# A nanobody against the helical face of a DUF86 protein

The target was a DUF86 domain-containing protein from Rhodocyclaceae, and the sequence used may be just one domain of it. The site was a mostly helical surface where exposed hydrophobic side chains lay among charged and polar ones, many of them acidic.

Target sequence: MSSKDPNVFLAHARDCLVRVQDYAVEGETFFLRDRKTQDAIYRNLEIVGQCIKDAGVDSLRSTHPEVDWRTIADFRNVLAHAYQSVKPEMVWAIIATETPRLLDALNRILDGWKP

Starting nanobody (VHH) sequence: QVQLQESGGGLVQPGGSLTLSCAASGYTESRIVAGWFRQAPGKENEGVAAIIRSGNGKTYADSVKGRFTISRDNAKDTVYLRMNSLKPEDTAIYYCASLYVDEDLDDSPLYWGQGTQVTVSS

A model of the two together, with the target as the first chain:
């Protein structure tokens, strides 16, 4: 079976991360209060986590250890299975620290890459 | 089943300090995010601080920034909340909450402790 290029998944993850950052522009206080913003961010973070799983967490960890790929991929499970139980404060800890690192890493990985 | 045990609460005067601990038991899976929440009488539960598994990602409620510090010791599966410069408005029951991941069951359970009382009064 011909494997799909992992960078296709990473490019999709990058698009979703840009949306997460756009949705988070109004800051932590607004995010904690606004369900529509939470739902939009949660949906895109779930997709990001799935894309990282599909691209290969172990390979990414070995080549780009500056990003906590496992935590982001694991958070997909939270958003898929515990959506109503998740506390937005816990999601914001991910948004505030991990998504900028992830986006920066994806930009480096995908620099010059063409489908 | 994971159980979370809070400790370190008590009565303290304004300006004092306390450190709360939240030790986990029962499970071997990683605690992906941990947080402290509090509930004062007549008020809604509010988030105080949260920390991700790597320890690099932390967030704090505006009302506690600069006074409280969250940290974790992954070897002991314990999360801490160092509370300095305590004020009467910090009086509440403080709860530990933790998200775990269980890839074998494709599940991410959220566990809560029983709570520990912090009272700040002159």
């Amino acid at each position: 079976m011909s494997s799909k290029d992992p960078n296709v998944f990473l490019a999709h993850a990058r698009d979703c991360l840009v949306r997460v950052q756009d949705y988070a522009v109004e800051g932590e206080t607004f995010f904690l209060r606004d369900r529509k913003t939470q739902d939009a961010i949660y949906r895109n973070l779930e997709i990001v986590g799935q894309c990282i799983k599909d691209a290969g967490v172990d390979s990414l960890r070995s080549t780009h250890p500056e990003v906590d790929w496992r935590t982001i991929a694991d958070f997909r499970n939270v958003l898929a299975h515990a959506y109503q139980s998740v506390k937005p404060e816990m999601v914001w800890a991910i948004i505030a620290t991990e998504t900028p690192r992830l986006l920066d890493a994806l930009n480096r990985i995908l620099d010059g890459w063409k489908p | 089943q994971v159980q979370l045990q809070e400790s370190g609460g008590g009565l303290v005067q304004p300006g004092g300090s306390l450190t709360l601990s939240c030790a986990a038991s029962g499970y071997t899976e990683s605690r992906i995010v941990a947080g402290w929440f509090r509930q004062a009488p007549g008020k809604e539960n509010e988030g105080v601080a949260a920390i991700i598994r790597s320890g690099n990602g932390k967030t704090y409620a505006d009302s506690v920034k600069g006074r409280f510090t969250i940290s974790r010791d992954n070897a002991k599966d314990t999360v801490y909340l160092r509370m300095n410069s305590l004020k009467p408005e910090d009086t509440a029951i403080y709860y530990c909450a933790s998200l775990y991941v269980d890839e074998d069951l494709d599940d991410s359970p959220l566990y809560w402790g029983q709570g520990t009382q912090v009272t700040v009064s002159s």

All structures and outcomes here were computed by a prediction model rather than measured, so real binding may differ. Numbering runs sequentially along each chain and follows no antibody scheme.

In the starting complex, binder Ile32 and Val33 in CDR1 and Leu99 and Leu110 in CDR3 covered a hydrophobic patch made of target Phe75, Val78 and Met90. In CDR2, binder Ile52 rested against target Ala93, Ile94 and Glu98, while binder Arg53 formed a salt bridge with target Asp74. The binder's framework also took part, with Phe37 and Trp112 lying against target Lys87. A script chose the mutations, and each variant was built on the best design so far.

## The loops facing target Asp68, Asp74 and Met90

The first variant combined p.Ile32Ala in CDR1 with p.Ser54Gly in CDR2, and its predicted binding was diminished relative to the start. Binder Ile32 had leaned against target Asp74 and Phe75, while Ser54 had only grazed target Asp68 and Glu98. The model could not place the variant reliably, so there were no new contacts to inspect. Alanine removes most of a hydrophobic side chain and glycine makes a loop more flexible. Either could have hurt, and neither was kept.

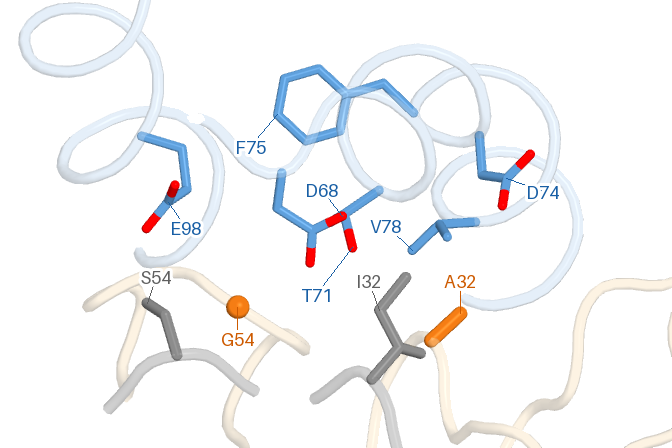
The p.Ile32Ala and p.Ser54Gly sites near target Asp68, Asp74, Phe75 and Glu98, with old side chains in gray, new ones in orange and target residues in blue. Dashes in these pictures mark polar contacts in a single prediction; the text counts only contacts that most of the models share.

The computed effect of p.Glu103Asp in CDR3, judged against the starting design, was about neutral. Binder Glu103 had sat close to target Asp74, bringing two negative charges together. The shorter aspartate gained a hydrogen bond to target Asn77 but remained near Asp74. With the repulsion presumably still present, the added bond brought no clear benefit, and the starting design stayed.

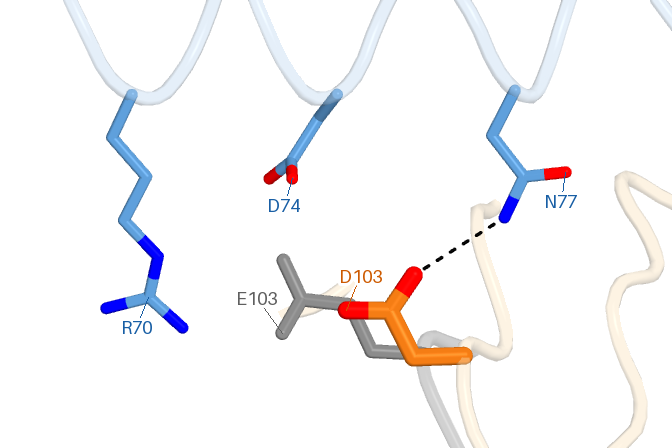
The p.Glu103Asp mutation beside target Arg70, Asp74 and Asn77.

Carrying p.Ser98Arg near the start of CDR3, the binder formed a weaker predicted interaction than the starting design did. Ser98 had made only glancing contact with target Met90, and the arginine variant gave no trustworthy binding arrangement. A long, charged side chain may have been hard to accommodate so close to the hydrophobic patch. Serine was retained.

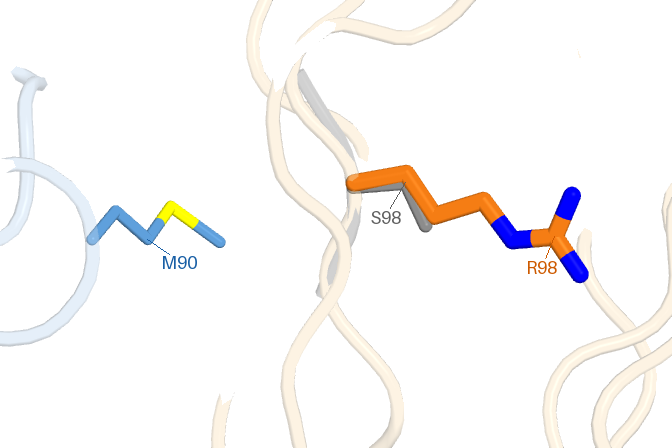
The p.Ser98Arg variant laid onto the earlier design's pose, next to target Met90.

According to the model, p.Ser54Asn in CDR2 likely enhanced binding. Where serine had scarcely reached target Asp68 and Glu98, asparagine formed hydrogen bonds to both. Its amide extends farther than a serine hydroxyl and can donate hydrogen bonds to carboxylates, which probably suited this acidic part of the site. This variant became the best design so far.

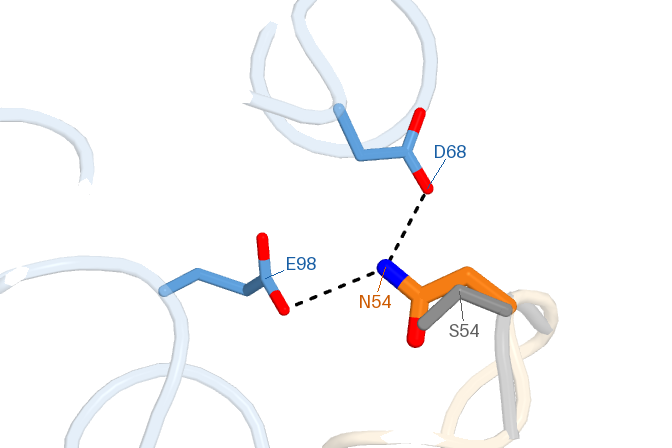
The p.Ser54Asn mutation with target Asp68 and Glu98.

## CDR3 and CDR2 around target Asn77 and Glu98

With p.Leu99Ile and p.Glu103Asp together in CDR3, predicted binding was roughly preserved relative to the Asn54 design. Binder Ile99 touched target Val78 and Met90 just as leucine had, and framework Phe37 gained a contact with that same methionine. Binder Glu103 had no consistent partner in this background, whereas Asp103 sat near the like charge of target Asp74. Position 99 appeared to tolerate another hydrophobic side chain of equal size, although small opposing effects could have cancelled. Neither mutation was carried forward.

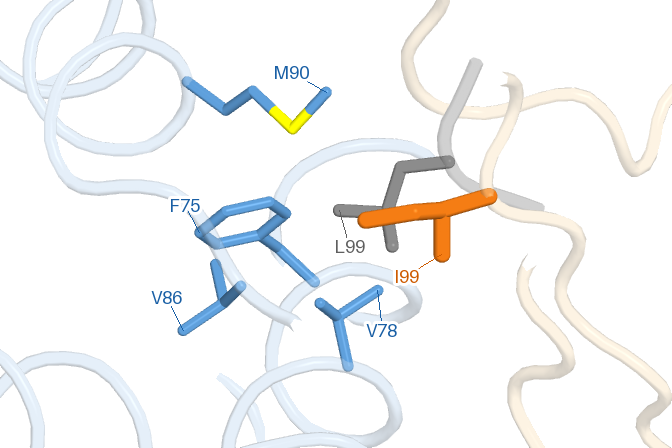
The p.Leu99Ile mutation among target Phe75, Val78, Val86 and Met90.

The modelled effect of p.Asn56Arg in CDR2 plus p.Val101Thr in CDR3, judged against the best design so far, was an improvement. Binder Asn56 had simply rested against target Arg101. The new arginine kept that contact and added a salt bridge to target Glu98, at the price of placing two positive charges close together.

In CDR3, binder Val101 had touched target Asp74 and Asn77. Threonine has nearly the same shape but carries a hydroxyl, and it stayed against Asp74 while hydrogen bonding to Asn77. Both mutations thus gave a polar target residue a complementary partner, and this variant could not separate their contributions. Both were kept alongside Asn54.

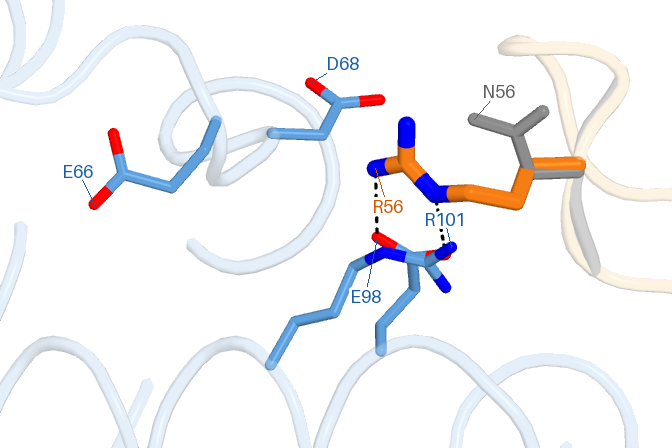
The p.Asn56Arg mutation near target Glu66, Asp68, Glu98 and Arg101.

Carrying p.Asp102Gln in CDR3, the binder was predicted to interact far more weakly than the best design so far. Asp102 had only brushed target Asn77, and the model found no dependable placement for the variant. That marginal contact did not explain so large a loss. The aspartate may have supported the shape of the loop, and it stayed in the design.

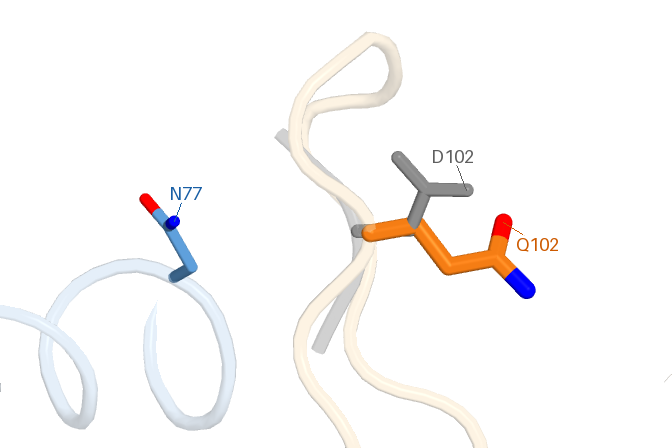
The p.Asp102Gln mutation beside target Asn77.

## In and around the target's hydrophobic patch

From what the model showed, p.Ile32Leu in CDR1 likely had little effect on binding. Leucine lay against target Thr71, Asp74 and Phe75, the same residues isoleucine had covered. Elsewhere, binder Thr59 gained a hydrogen bond to the backbone of target Glu89, and binder Lys65 a salt bridge with target Glu28, without a clear overall gain. Hydrophobic bulk seemed to matter more at position 32 than the exact branching. Isoleucine was retained.

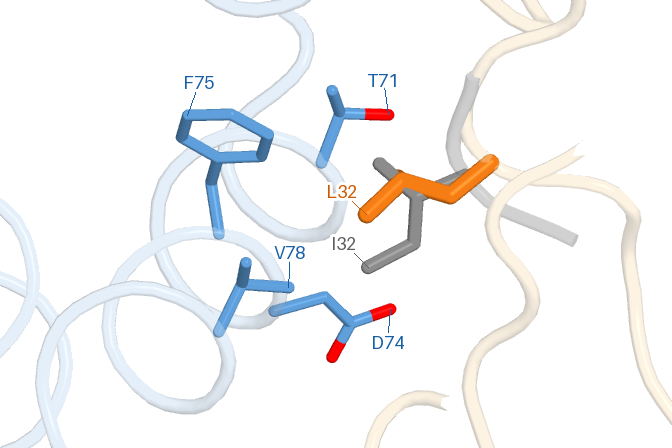
The p.Ile32Leu mutation with target Thr71, Asp74, Phe75 and Val78.

In the CDR3 variant p.Leu99Lys, predicted binding was greatly diminished. Leucine had sat against target Val78 and Met90, whereas lysine lay against target His81 and hydrogen bonded to its backbone. The whole binder shifted: its Ile32 lost target Phe75, its Val33 moved from target Met90 to Val78, and its Phe37 lost target Lys87, although its Ile52 picked up target Met90. Burying a charge against nonpolar side chains is costly, which probably drove the rearrangement. The mutation was dropped.

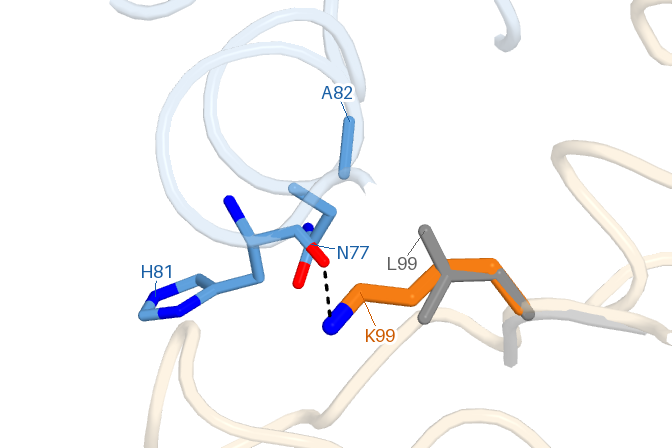
The p.Leu99Lys mutation near target Asn77, His81 and Ala82, with the old binder laid onto the new pose.

The expected effect of p.Arg53Leu in CDR2, compared with the best design so far, was a large reduction in binding. Arg53 had lain along target Thr71, hydrogen bonded to it and formed a salt bridge with target Asp74. The leucine variant could not be positioned with any certainty. Leucine offers neither a charge nor a side-chain hydrogen bond donor, so the result suggested that these polar contacts helped anchor the loop. Arginine stayed.

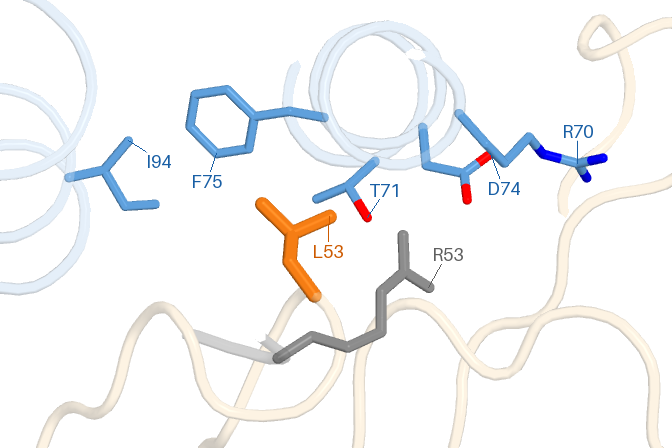
The p.Arg53Leu mutation among target Arg70, Thr71, Asp74, Phe75 and Ile94.

Carrying p.Val33Pro in CDR1 and p.Gly57Met in CDR2, the binder formed a far weaker modelled interaction than the best design so far. Val33 had contacted target Met90, while Gly57 had skimmed target Ala93, Thr97 and Glu98. No reliable complex emerged for the variant. Proline could have distorted the backbone beside the hydrophobic patch, or methionine could have crowded a turn that needed glycine. The blame could not be assigned to either alone, and both were discarded.

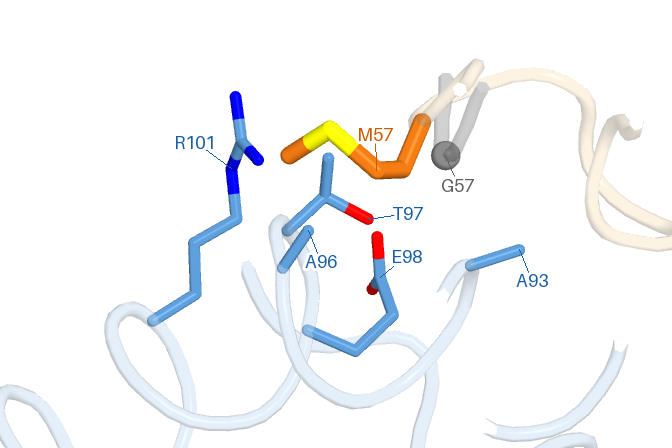
The p.Gly57Met mutation near target Ala93, Thr97 and Glu98, with the variant laid onto the earlier design's pose.

## The CDR2 flank and the CDR3 contact surface

By the model's account, p.Thr59Ser in CDR2 likely enhanced binding. In the best design so far, Thr59 had touched target Trp92 and Ala93. Serine kept both, added target Glu89 and made a hydrogen bond to target Glu28, a bond that threonine had also shown in the starting complex.

Elsewhere, binder Ala50 settled against target Glu89 and Met90, and binder Arg53 gained a hydrogen bond to the backbone of target Arg70, while binder Ser108 lost contact with target Val78. Removing a methyl group while keeping the hydroxyl may have let CDR2 sit more snugly. Ser59 was carried forward.

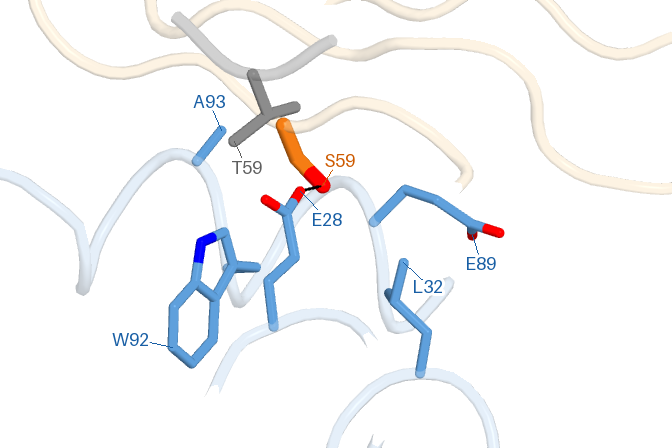
The p.Thr59Ser mutation with target Glu28, Leu32, Glu89, Trp92 and Ala93.

With p.Leu99Val in CDR3, predicted binding was diminished relative to the Ser59 design. Leucine by then reached target Phe75 as well as Val78 and Met90, but valine reached only the latter two. Binder Ser108 regained target Val78, while binder Arg53 lost its bond to the target Arg70 backbone and binder Pro109 lost target Ala82. Taken with the isoleucine and lysine variants, this suggested that position 99 needed both hydrophobicity and enough length. Leucine stayed.

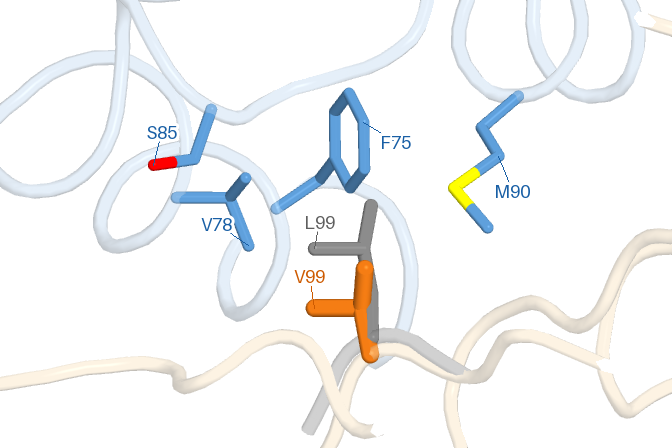
The p.Leu99Val mutation among target Phe75, Val78, Ser85 and Met90.

The computed effect of p.Arg56Ala in CDR2, judged against the best design so far, was a reduction in binding. Arginine had lain against target Thr97 and Arg101 and paired with target Glu98. Alanine hardly reached the first two and had no salt bridge. The hydrogen bonds from binder Arg53 to the target Arg70 backbone and from binder Asn54 to target Asp68 also disappeared. Relieving the repulsion with target Arg101 apparently did not repay these losses, and the mutation was not kept.

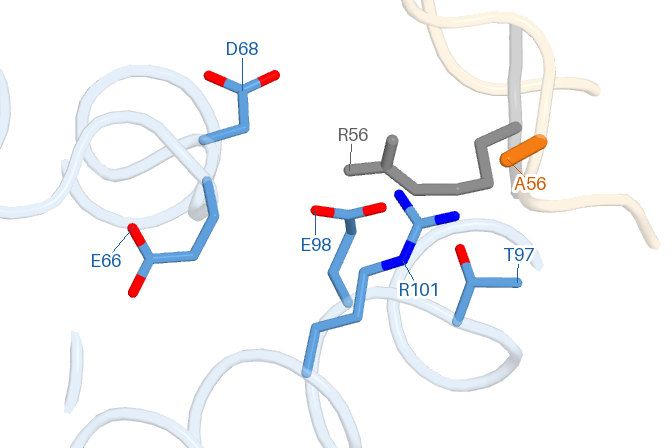
The p.Arg56Ala mutation near target Asp68, Thr97, Glu98 and Arg101.

Carrying p.Ala97Lys and p.Thr101Tyr, both in CDR3, the binder was expected to interact far more weakly than the best design so far. Binder Lys97, like alanine, made only marginal contact with target Met90. Tyr101 rested against target Asp74 and Asn77 but lacked threonine's hydrogen bond to Asn77. Farther along, binder Pro109, Leu110 and Trp112 lost their contacts with target Ala82, Met90 and Lys87, respectively. Either larger side chain might have disturbed the loop, so the cause remained unresolved. Neither was retained.

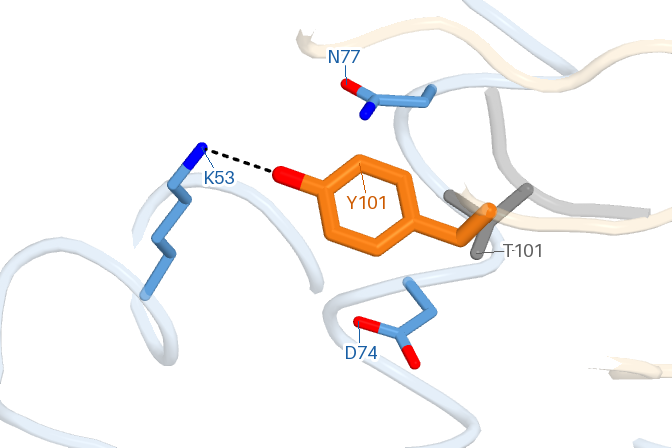
The p.Thr101Tyr mutation beside target Lys53, Asp74 and Asn77.

Going by the model, p.Arg56Ser in CDR2 likely diminished binding. Serine hydrogen bonded to target Glu98 and Arg101, but it gave up the salt bridge and the packing along target Thr97 and Arg101. Binder Arg53 again lost its bond to the target Arg70 backbone. Since alanine had also fallen short, arginine's reach, its charge or both probably mattered here. Arg56 remained.

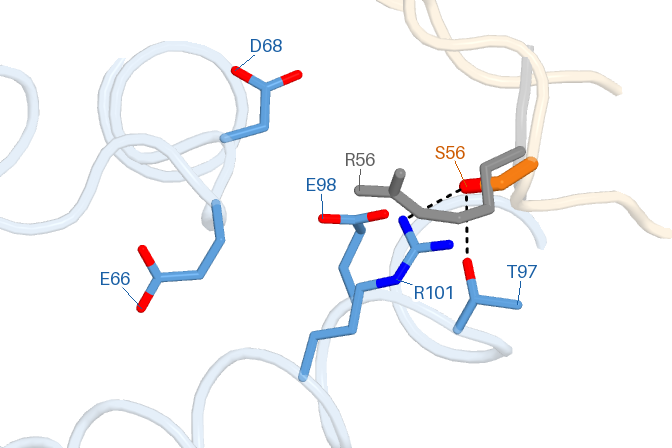
The p.Arg56Ser mutation near target Asp68, Thr97, Glu98 and Arg101.

## The interface as a whole

The best design overall carried p.Ser54Asn, p.Asn56Arg, p.Thr59Ser and p.Val101Thr. Its predicted binding was far better than that of the start, and its interface was modelled with confidence.

Final nanobody sequence: QVQLQESGGGLVQPGGSLTLSCAASGYTESRIVAGWFRQAPGKENEGVAAIIRNGRGKSYADSVKGRFTISRDNAKDTVYLRMNSLKPEDTAIYYCASLYTDEDLDDSPLYWGQGTQVTVSS

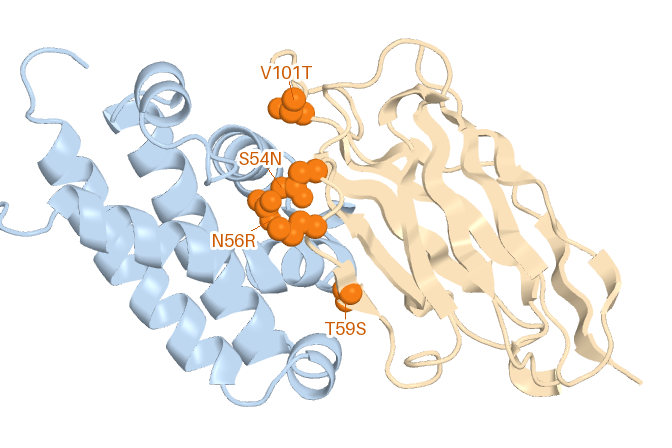
The whole final complex, with the target in pale blue, the binder in pale orange and the side chains that differ from the start as orange spheres.

The predictions favored a binder that covered target Phe75, Val78 and Met90 with aliphatic side chains. Binder position 32 accepted isoleucine or leucine, and position 99 did best with a hydrophobic residue of leucine's size, with Val33, Phe37 and Leu110 completing the cover.

Around that patch, they favored complementary polar groups: binder Arg53 for target Thr71 and Asp74, binder Asn54 for target Asp68, binder Arg56 for target Glu98, and a small serine at binder position 59 for target Glu28. Binder Thr101 supplied a hydrogen bond to target Asn77, although its benefit was never isolated.

They argued against lysine or a shorter side chain at binder position 99, leucine at 53, small residues at 56, arginine at 98 and glutamine at 102. Those last two positions hardly contacted the target, so even a residue at the fringe of this interface should not be assumed free to change.